Substitutions in a minibinder against a bacterial PIN-like protein

The target, a DUF5615 family PIN-like protein: MKFLIDECLSPDLVAIARRKGFYESTHITWLGLQSASDWTIVPRAVEDGYVIVTNNTTDFTSLVERETIHAGLVCLNIEPAHMSLNSQKCLFEYALEQLQGEEPINEVLDITLTDKGIRAVRYEWPSRS

The starting design, a 63-residue minibinder: MSSRERIERELRKILKAFLLAYIKFVEEYRAAKGPRRRREAVRRFIKAIRKLIRILRRFLAEQ

Modelled complex:
Amino acid sequence: MKFLIDECLSPDLVAIARRKGFYESTHITWLGLQSASDWTIVPRAVEDGYVIVTNNTTDFTSLVERETIHAGLVCLNIEPAHMSLNSQKCLFEYALEQLQGEEPINEVLDITLTDKGIRAVRYEWPSRS
Amino acid sequence: MSSRERIERELRKILKAFLLAYIKFVEEYRAAKGPRRRREAVRRFIKAIRKLIRILRRFLAEQ
Repeated sequence: MKFLIDECLSPDLVAIARRKGFYESTHITWLGLQSASDWTIVPRAVEDGYVIVTNNTTDFTSLVERETIHAGLVCLNIEPAHMSLNSQKCLFEYALEQLQGEEPINEVLDITLTDKGIRAVRYEWPSRS
Repeated sequence: MSSRERIERELRKILKAFLLAYIKFVEEYRAAKGPRRRREAVRRFIKAIRKLIRILRRFLAEQ
């Protein structure tokens, strides 16, 4: 399993993934894709077998829905009042605990940090029907 | 890209996922320190295979 960290999230999340044994994990800017649109990035990430990690839930959810098979989407939703490097790290570590080393094929793990704590939803996407 | 080439490309992605699921299963089963961990590896493998079969069937039905 390997993670692709979206441009708006810190590259420090890559270090967390690599410490957990996901050594091929990387950041959008390290692939030279920092200017590319999401509709260019997502199909390439899917083809290369990356679990995508993003804070742009709506756009990425819609884009992975178009794929026959994807390695999974992890959404880290952080309210602006709680946005920091530490909150990003906390949510990403929580996401890794929820995954338990299982590649979330055709799944979305949607995690939100609020003043009331962490809320997480995990579902098959595209939906089963 | 032709319709046939697209279908072949998508099938290769799905087959690659089946292979990776099998490789992960063998690694977990061999690393397991007891019968409980072996049963867990088998359950995870079966769960993964069932998901991949659903994905394959959906794709084929759409062609």

The site was rich in acidic residues and consisted mostly of target loops, around E67 to I69, G101 to N106 and P126 to R128, along with helical E47 and strand residues E107 and E124. The binder met it with two helices. All structures and binding outcomes here were computed, not measured. Each design was built from, and compared with, the best so far, called the incumbent.

The first design changed R to E at position 9, in the binder's first helix, where arginine formed a salt bridge with target E47. This was predicted to be tolerated, but was not kept. E9 found no lasting partner, while binder K13 switched from target E47 to E67 and binder K16 hydrogen-bonded to the E47 backbone. These lysines may have made up for the lost bridge.

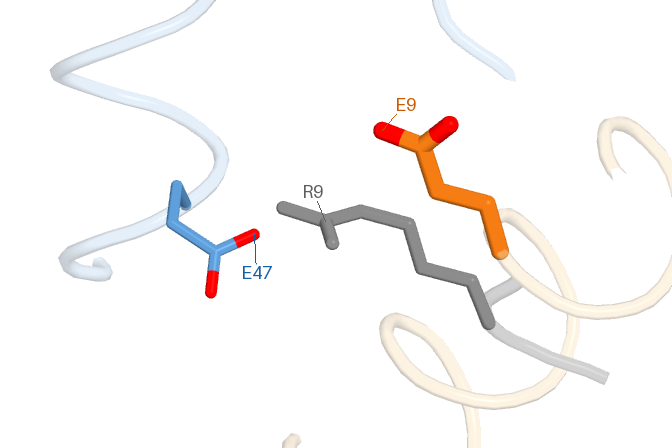
R to E at binder position 9 near target E47, with the old side chain gray, the new one orange and target residues blue. Only one of the repeated predictions is pictured each time, with dashes for its possible hydrogen bonds; the text goes by what most predictions agree on, which may be fewer bonds.

Next came I to R at position 14, a first-helix residue that brushed target T68 and I69. The design was predicted to bind far more weakly and could not be placed reliably on the target. A long, charged side chain probably fitted poorly beside this uncharged patch.

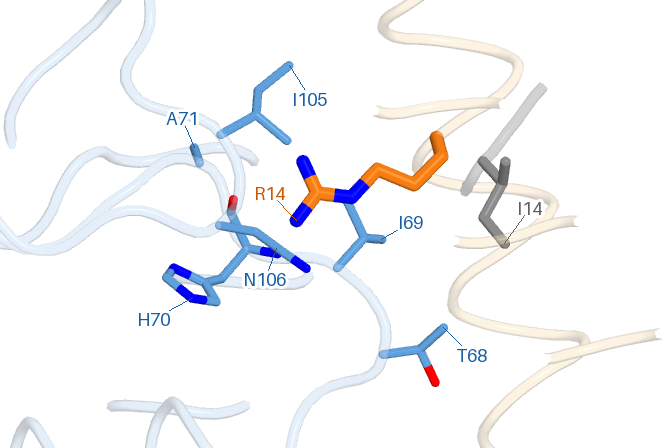
I to R at binder position 14, overlaid on the incumbent's pose, with target T68, I69 and N106.

In the second helix, K to H at position 51 replaced a lysine that lay against target I105 and E107, hydrogen-bonding to the backbone of the former and salt-bridging the latter. The substitution was predicted to be severely damaging, and the pose became uncertain. Histidine, shorter and mostly neutral, likely could not do these jobs together.

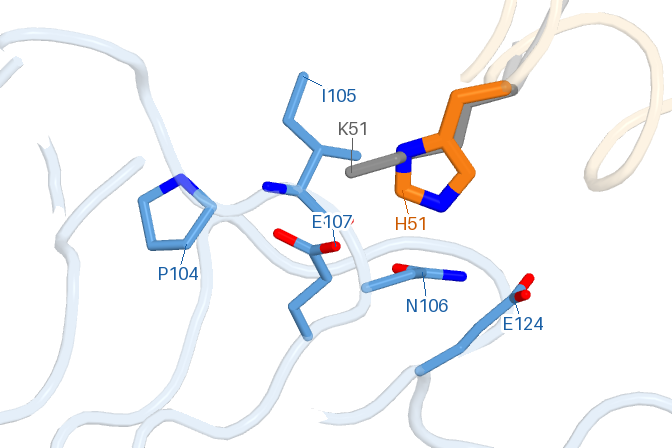
K to H at binder position 51, with target I105, N106 and E107.

Farther along that helix, R to M at position 58 removed an arginine that rested on target P126 and hydrogen-bonded to the S127 backbone. Weaker binding was predicted. Methionine leaned on target R128 instead, but its side chain cannot donate a hydrogen bond, which may explain the loss.

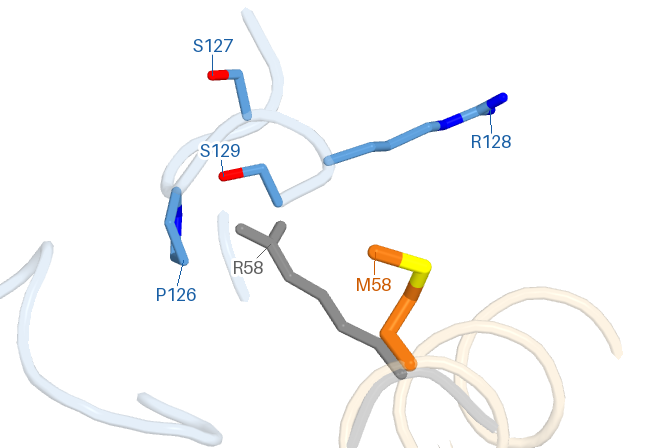
R to M at binder position 58, with target P126, S127 and R128.

Another design tried I to K at position 14, again replacing the light contact with target T68 and I69. It was predicted to bind much more weakly, with no dependable pose. Both basic residues had now fared badly here, suggesting that an acidic target does not welcome positive charge everywhere.

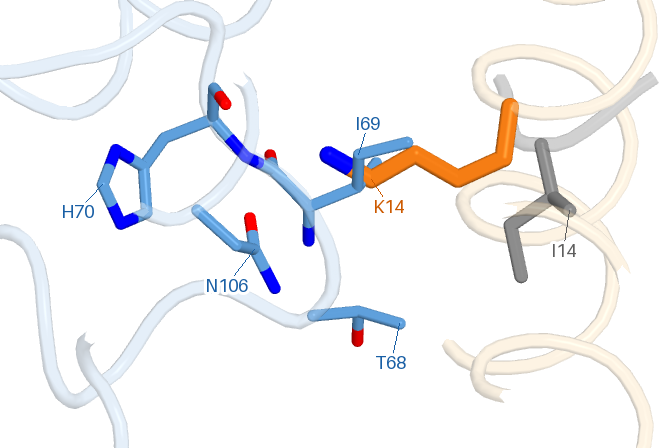
I to K at binder position 14, overlaid on the incumbent's pose, with target T68 and I69.

K to D at position 24 altered a first-helix lysine that hydrogen-bonded to the backbone of target G101. The predicted damage was large, and no convincing complex emerged. Aspartate lacks both lysine's reach and its donor group, so the link to this loop was presumably lost.

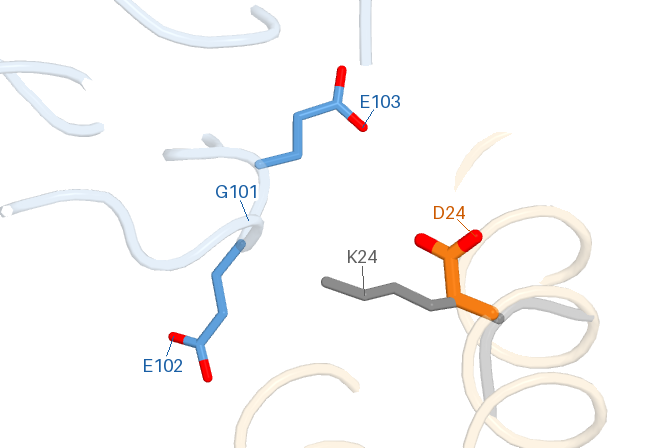
K to D at binder position 24, overlaid on the incumbent's pose, with target G101, E102 and E103.

One helical turn earlier, L to F at position 20 replaced a leucine with no consistent target contact. This design was predicted to bind more tightly and became the incumbent. The ring settled against target D48 and G49, plausibly because glycine leaves backbone exposed for a flat side chain to cover. Binder K13 moved from target E47 to E67, and binder K16 gained a backbone hydrogen bond and a salt bridge with E47. The first two shifts had also accompanied E9 without benefit, pointing to the ring and the K16 bridge as the likelier causes.

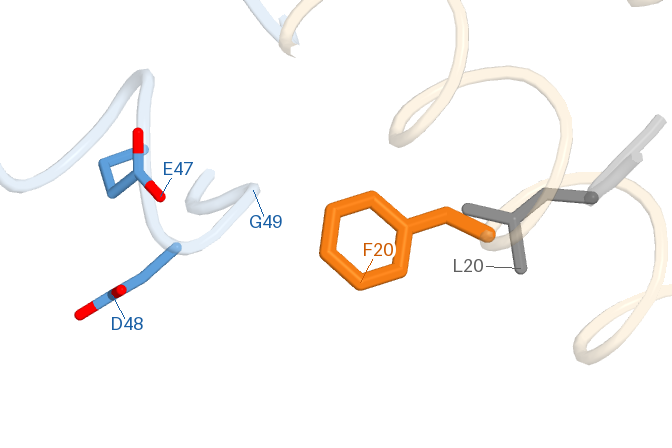
L to F at binder position 20, with target E47, D48 and G49.

Near the end of the second helix, F to S at position 59 removed a ring lying against target T68. The substitution was predicted to be damaging. Serine only grazed T68, and a new hydrogen bond from binder R58 to the target R128 backbone apparently did not repay the lost nonpolar contact.

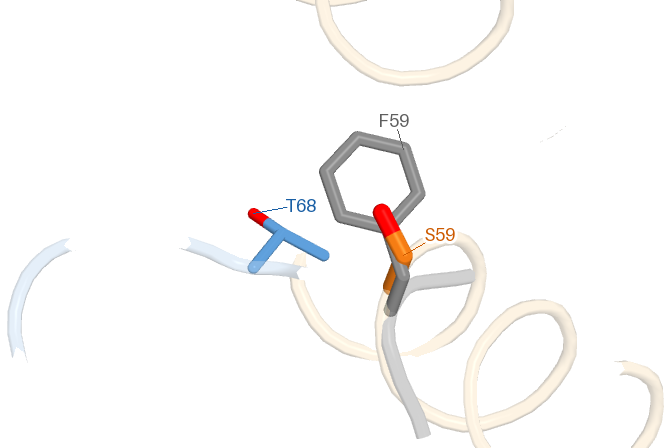
F to S at binder position 59, with target T68.

L to I at position 52 reshaped a second-helix side chain that touched target I105. It was predicted to be advantageous, and this design, retaining F20, became the incumbent. Isoleucine reached both target I69 and I105. Binder K16, K24 and I55 also gained contact with target E47, M1 and T68, respectively. Since leucine and isoleucine are isomers, the benefit probably came from shape, with branching nearer the backbone fitting the two target isoleucines better.

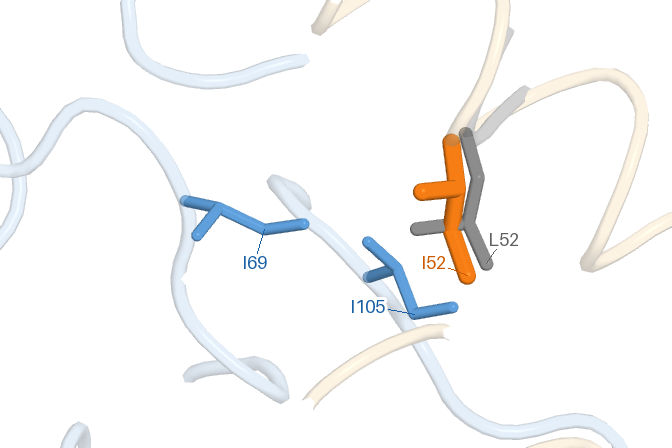
L to I at binder position 52, with target I69 and I105.

K to D at position 24 was then tried in this background, where the lysine touched target M1 as well as bonding to the G101 backbone. Far weaker binding was again predicted, without a trustworthy pose. Better packing elsewhere evidently could not stand in for this lysine.

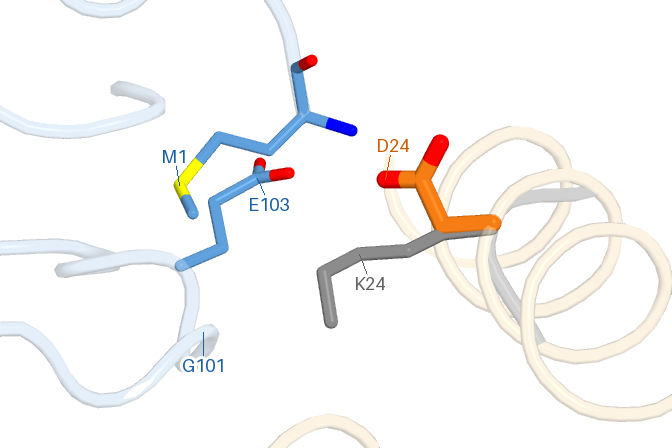
K to D at binder position 24, overlaid on the incumbent's pose, with target M1, G101 and E103.

In the first helix, E to N at position 10 neutralized a glutamate that hydrogen-bonded to target T68 but sat near the similarly charged E67. The change was predicted to be highly damaging. The binder adopted another pose, with N10 against target I105. Glutamate's hydrogen bond may have helped orient the helix, outweighing any repulsion.

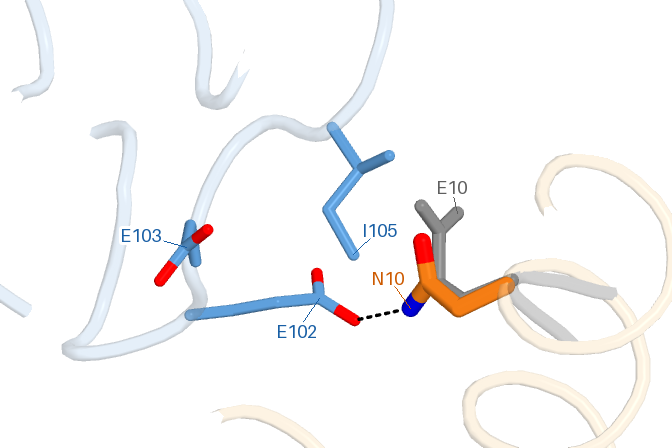
E to N at binder position 10, with the incumbent overlaid on the variant's pose and target E102, E103 and I105 shown.

R to E at position 43 reversed the charge of a second-helix residue that just skimmed target E102. Predicted binding was essentially unchanged, and the incumbent stayed. E43 made no persistent contact, while binder R54 gained a salt bridge with target E124. Position 43 was probably too peripheral for its charge to matter much.

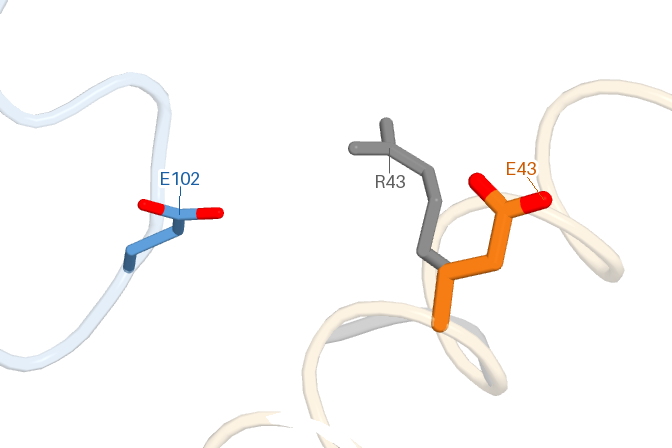
R to E at binder position 43, with target E102.

Next door, R to I at position 44 replaced an arginine stretched across target G101 and E102. This design was predicted to bind more weakly. Isoleucine kept only the E102 contact, suggesting that arginine's length, and perhaps its charge, suited this acidic loop.

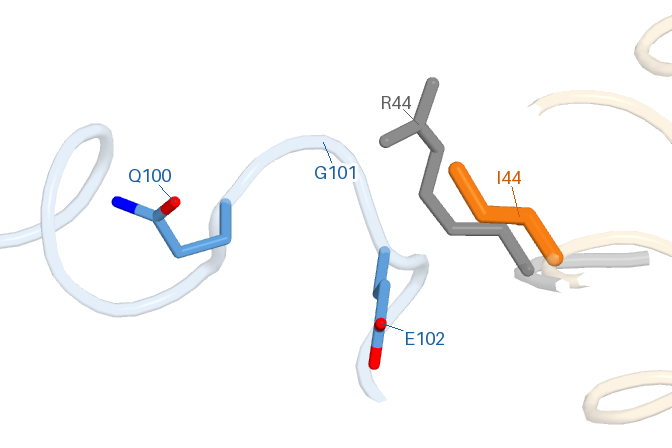
R to I at binder position 44, with target Q100, G101 and E102.

K to I at position 24 put a nonpolar residue in place of the lysine touching target M1 and G101. Much weaker binding was predicted, and the model gave no reliable placement. Because isoleucine is uncharged, repulsion alone could not explain the losses at this position; the common factor seemed to be the missing long, amine-tipped side chain.

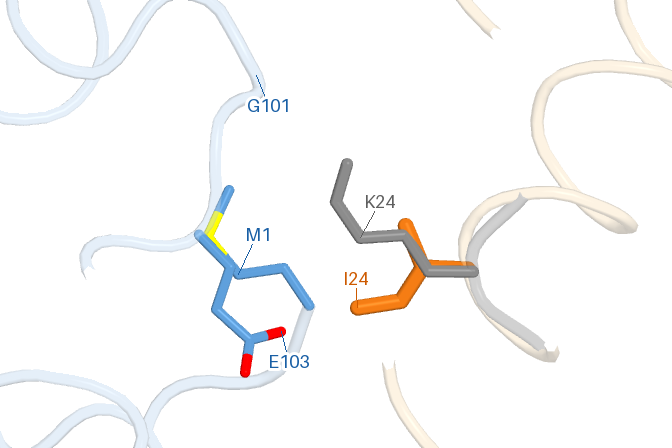
K to I at binder position 24, overlaid on the incumbent's pose, with target M1, G101 and E103.

I to S at position 53 changed a second-helix residue that did not regularly meet the target. It was predicted to be tolerated, though it was not carried forward. Serine also stayed clear of the target, consistent with a position outside the interface.

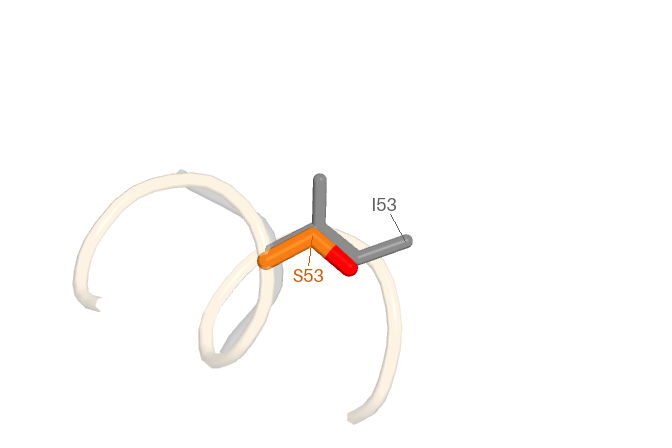
I to S at binder position 53, with no target residue close enough to be drawn.

K to F at position 51 exchanged the lysine holding target I105 and E107 for an aromatic ring. The design was predicted to bind far more weakly. The binder shifted to a different pose, with F51 against target I69, H70 and A71. As with histidine, a ring seemed unable to supply lysine's combination of backbone hydrogen bond and salt bridge.

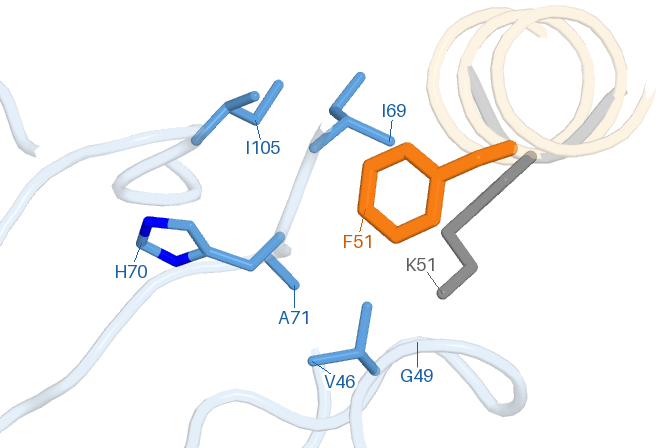
K to F at binder position 51, with the incumbent overlaid on the variant's pose and target I69, H70, A71 and I105 shown.

F to Q at position 20 swapped the ring covering target D48 and G49 for a flexible polar side chain. This was predicted to be strongly damaging. Glutamine scarcely reached either residue, binder K16 lost its packing and salt bridge with target E47, and binder R44 lost contact with target G101. The ring thus appeared to steady neighboring contacts as well as making its own.

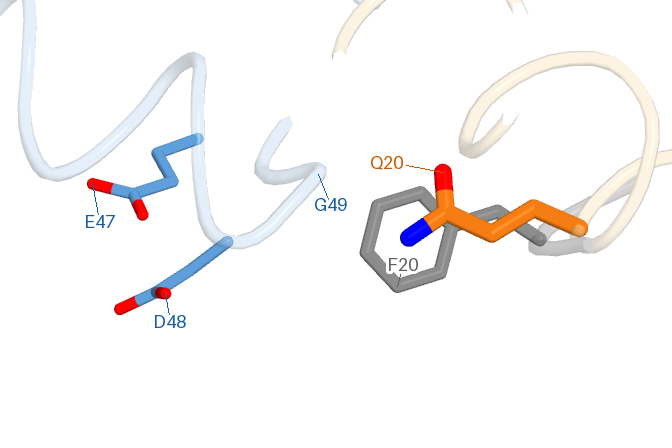
F to Q at binder position 20, with target E47, D48 and G49.

The best design overall carried L to F at position 20 and L to I at position 52. It had a confidently modeled interface and was predicted to bind far more tightly than the starting design.

Its sequence: MSSRERIERELRKILKAFLFAYIKFVEEYRAAKGPRRRREAVRRFIKAIRKIIRILRRFLAEQ

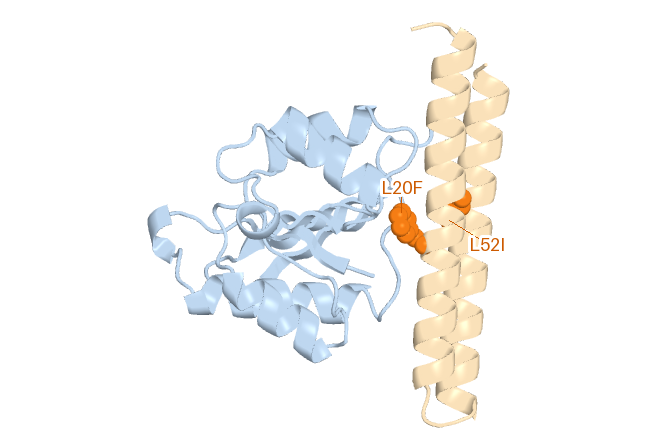
The final complex, with the target pale blue, the binder pale orange and side chains that differ from the start shown as orange spheres.

For this target, the predictions favor well-fitted nonpolar side chains on the binder: a ring at 20 over target D48 and G49, isoleucine at 52 against target I69 and I105, and I14 and F59 beside target T68. Around these, they favor long polar residues, above all binder K24 for the target G101 backbone, K51 for I105 and E107, and E10 for T68, with arginines at 44 and 58 also contributing. Binder K13, K16 and K47 formed salt bridges, and A17 and I55 added packing, but none of these was varied. The predictions argue against basic residues at 14, rings at 51, the small or flexible polar replacements tried at 20 and 59, and shorter side chains at 10, 24, 44 and 58. Binder positions 9, 43 and 53 each accepted a drastic substitution and appear to offer the most freedom.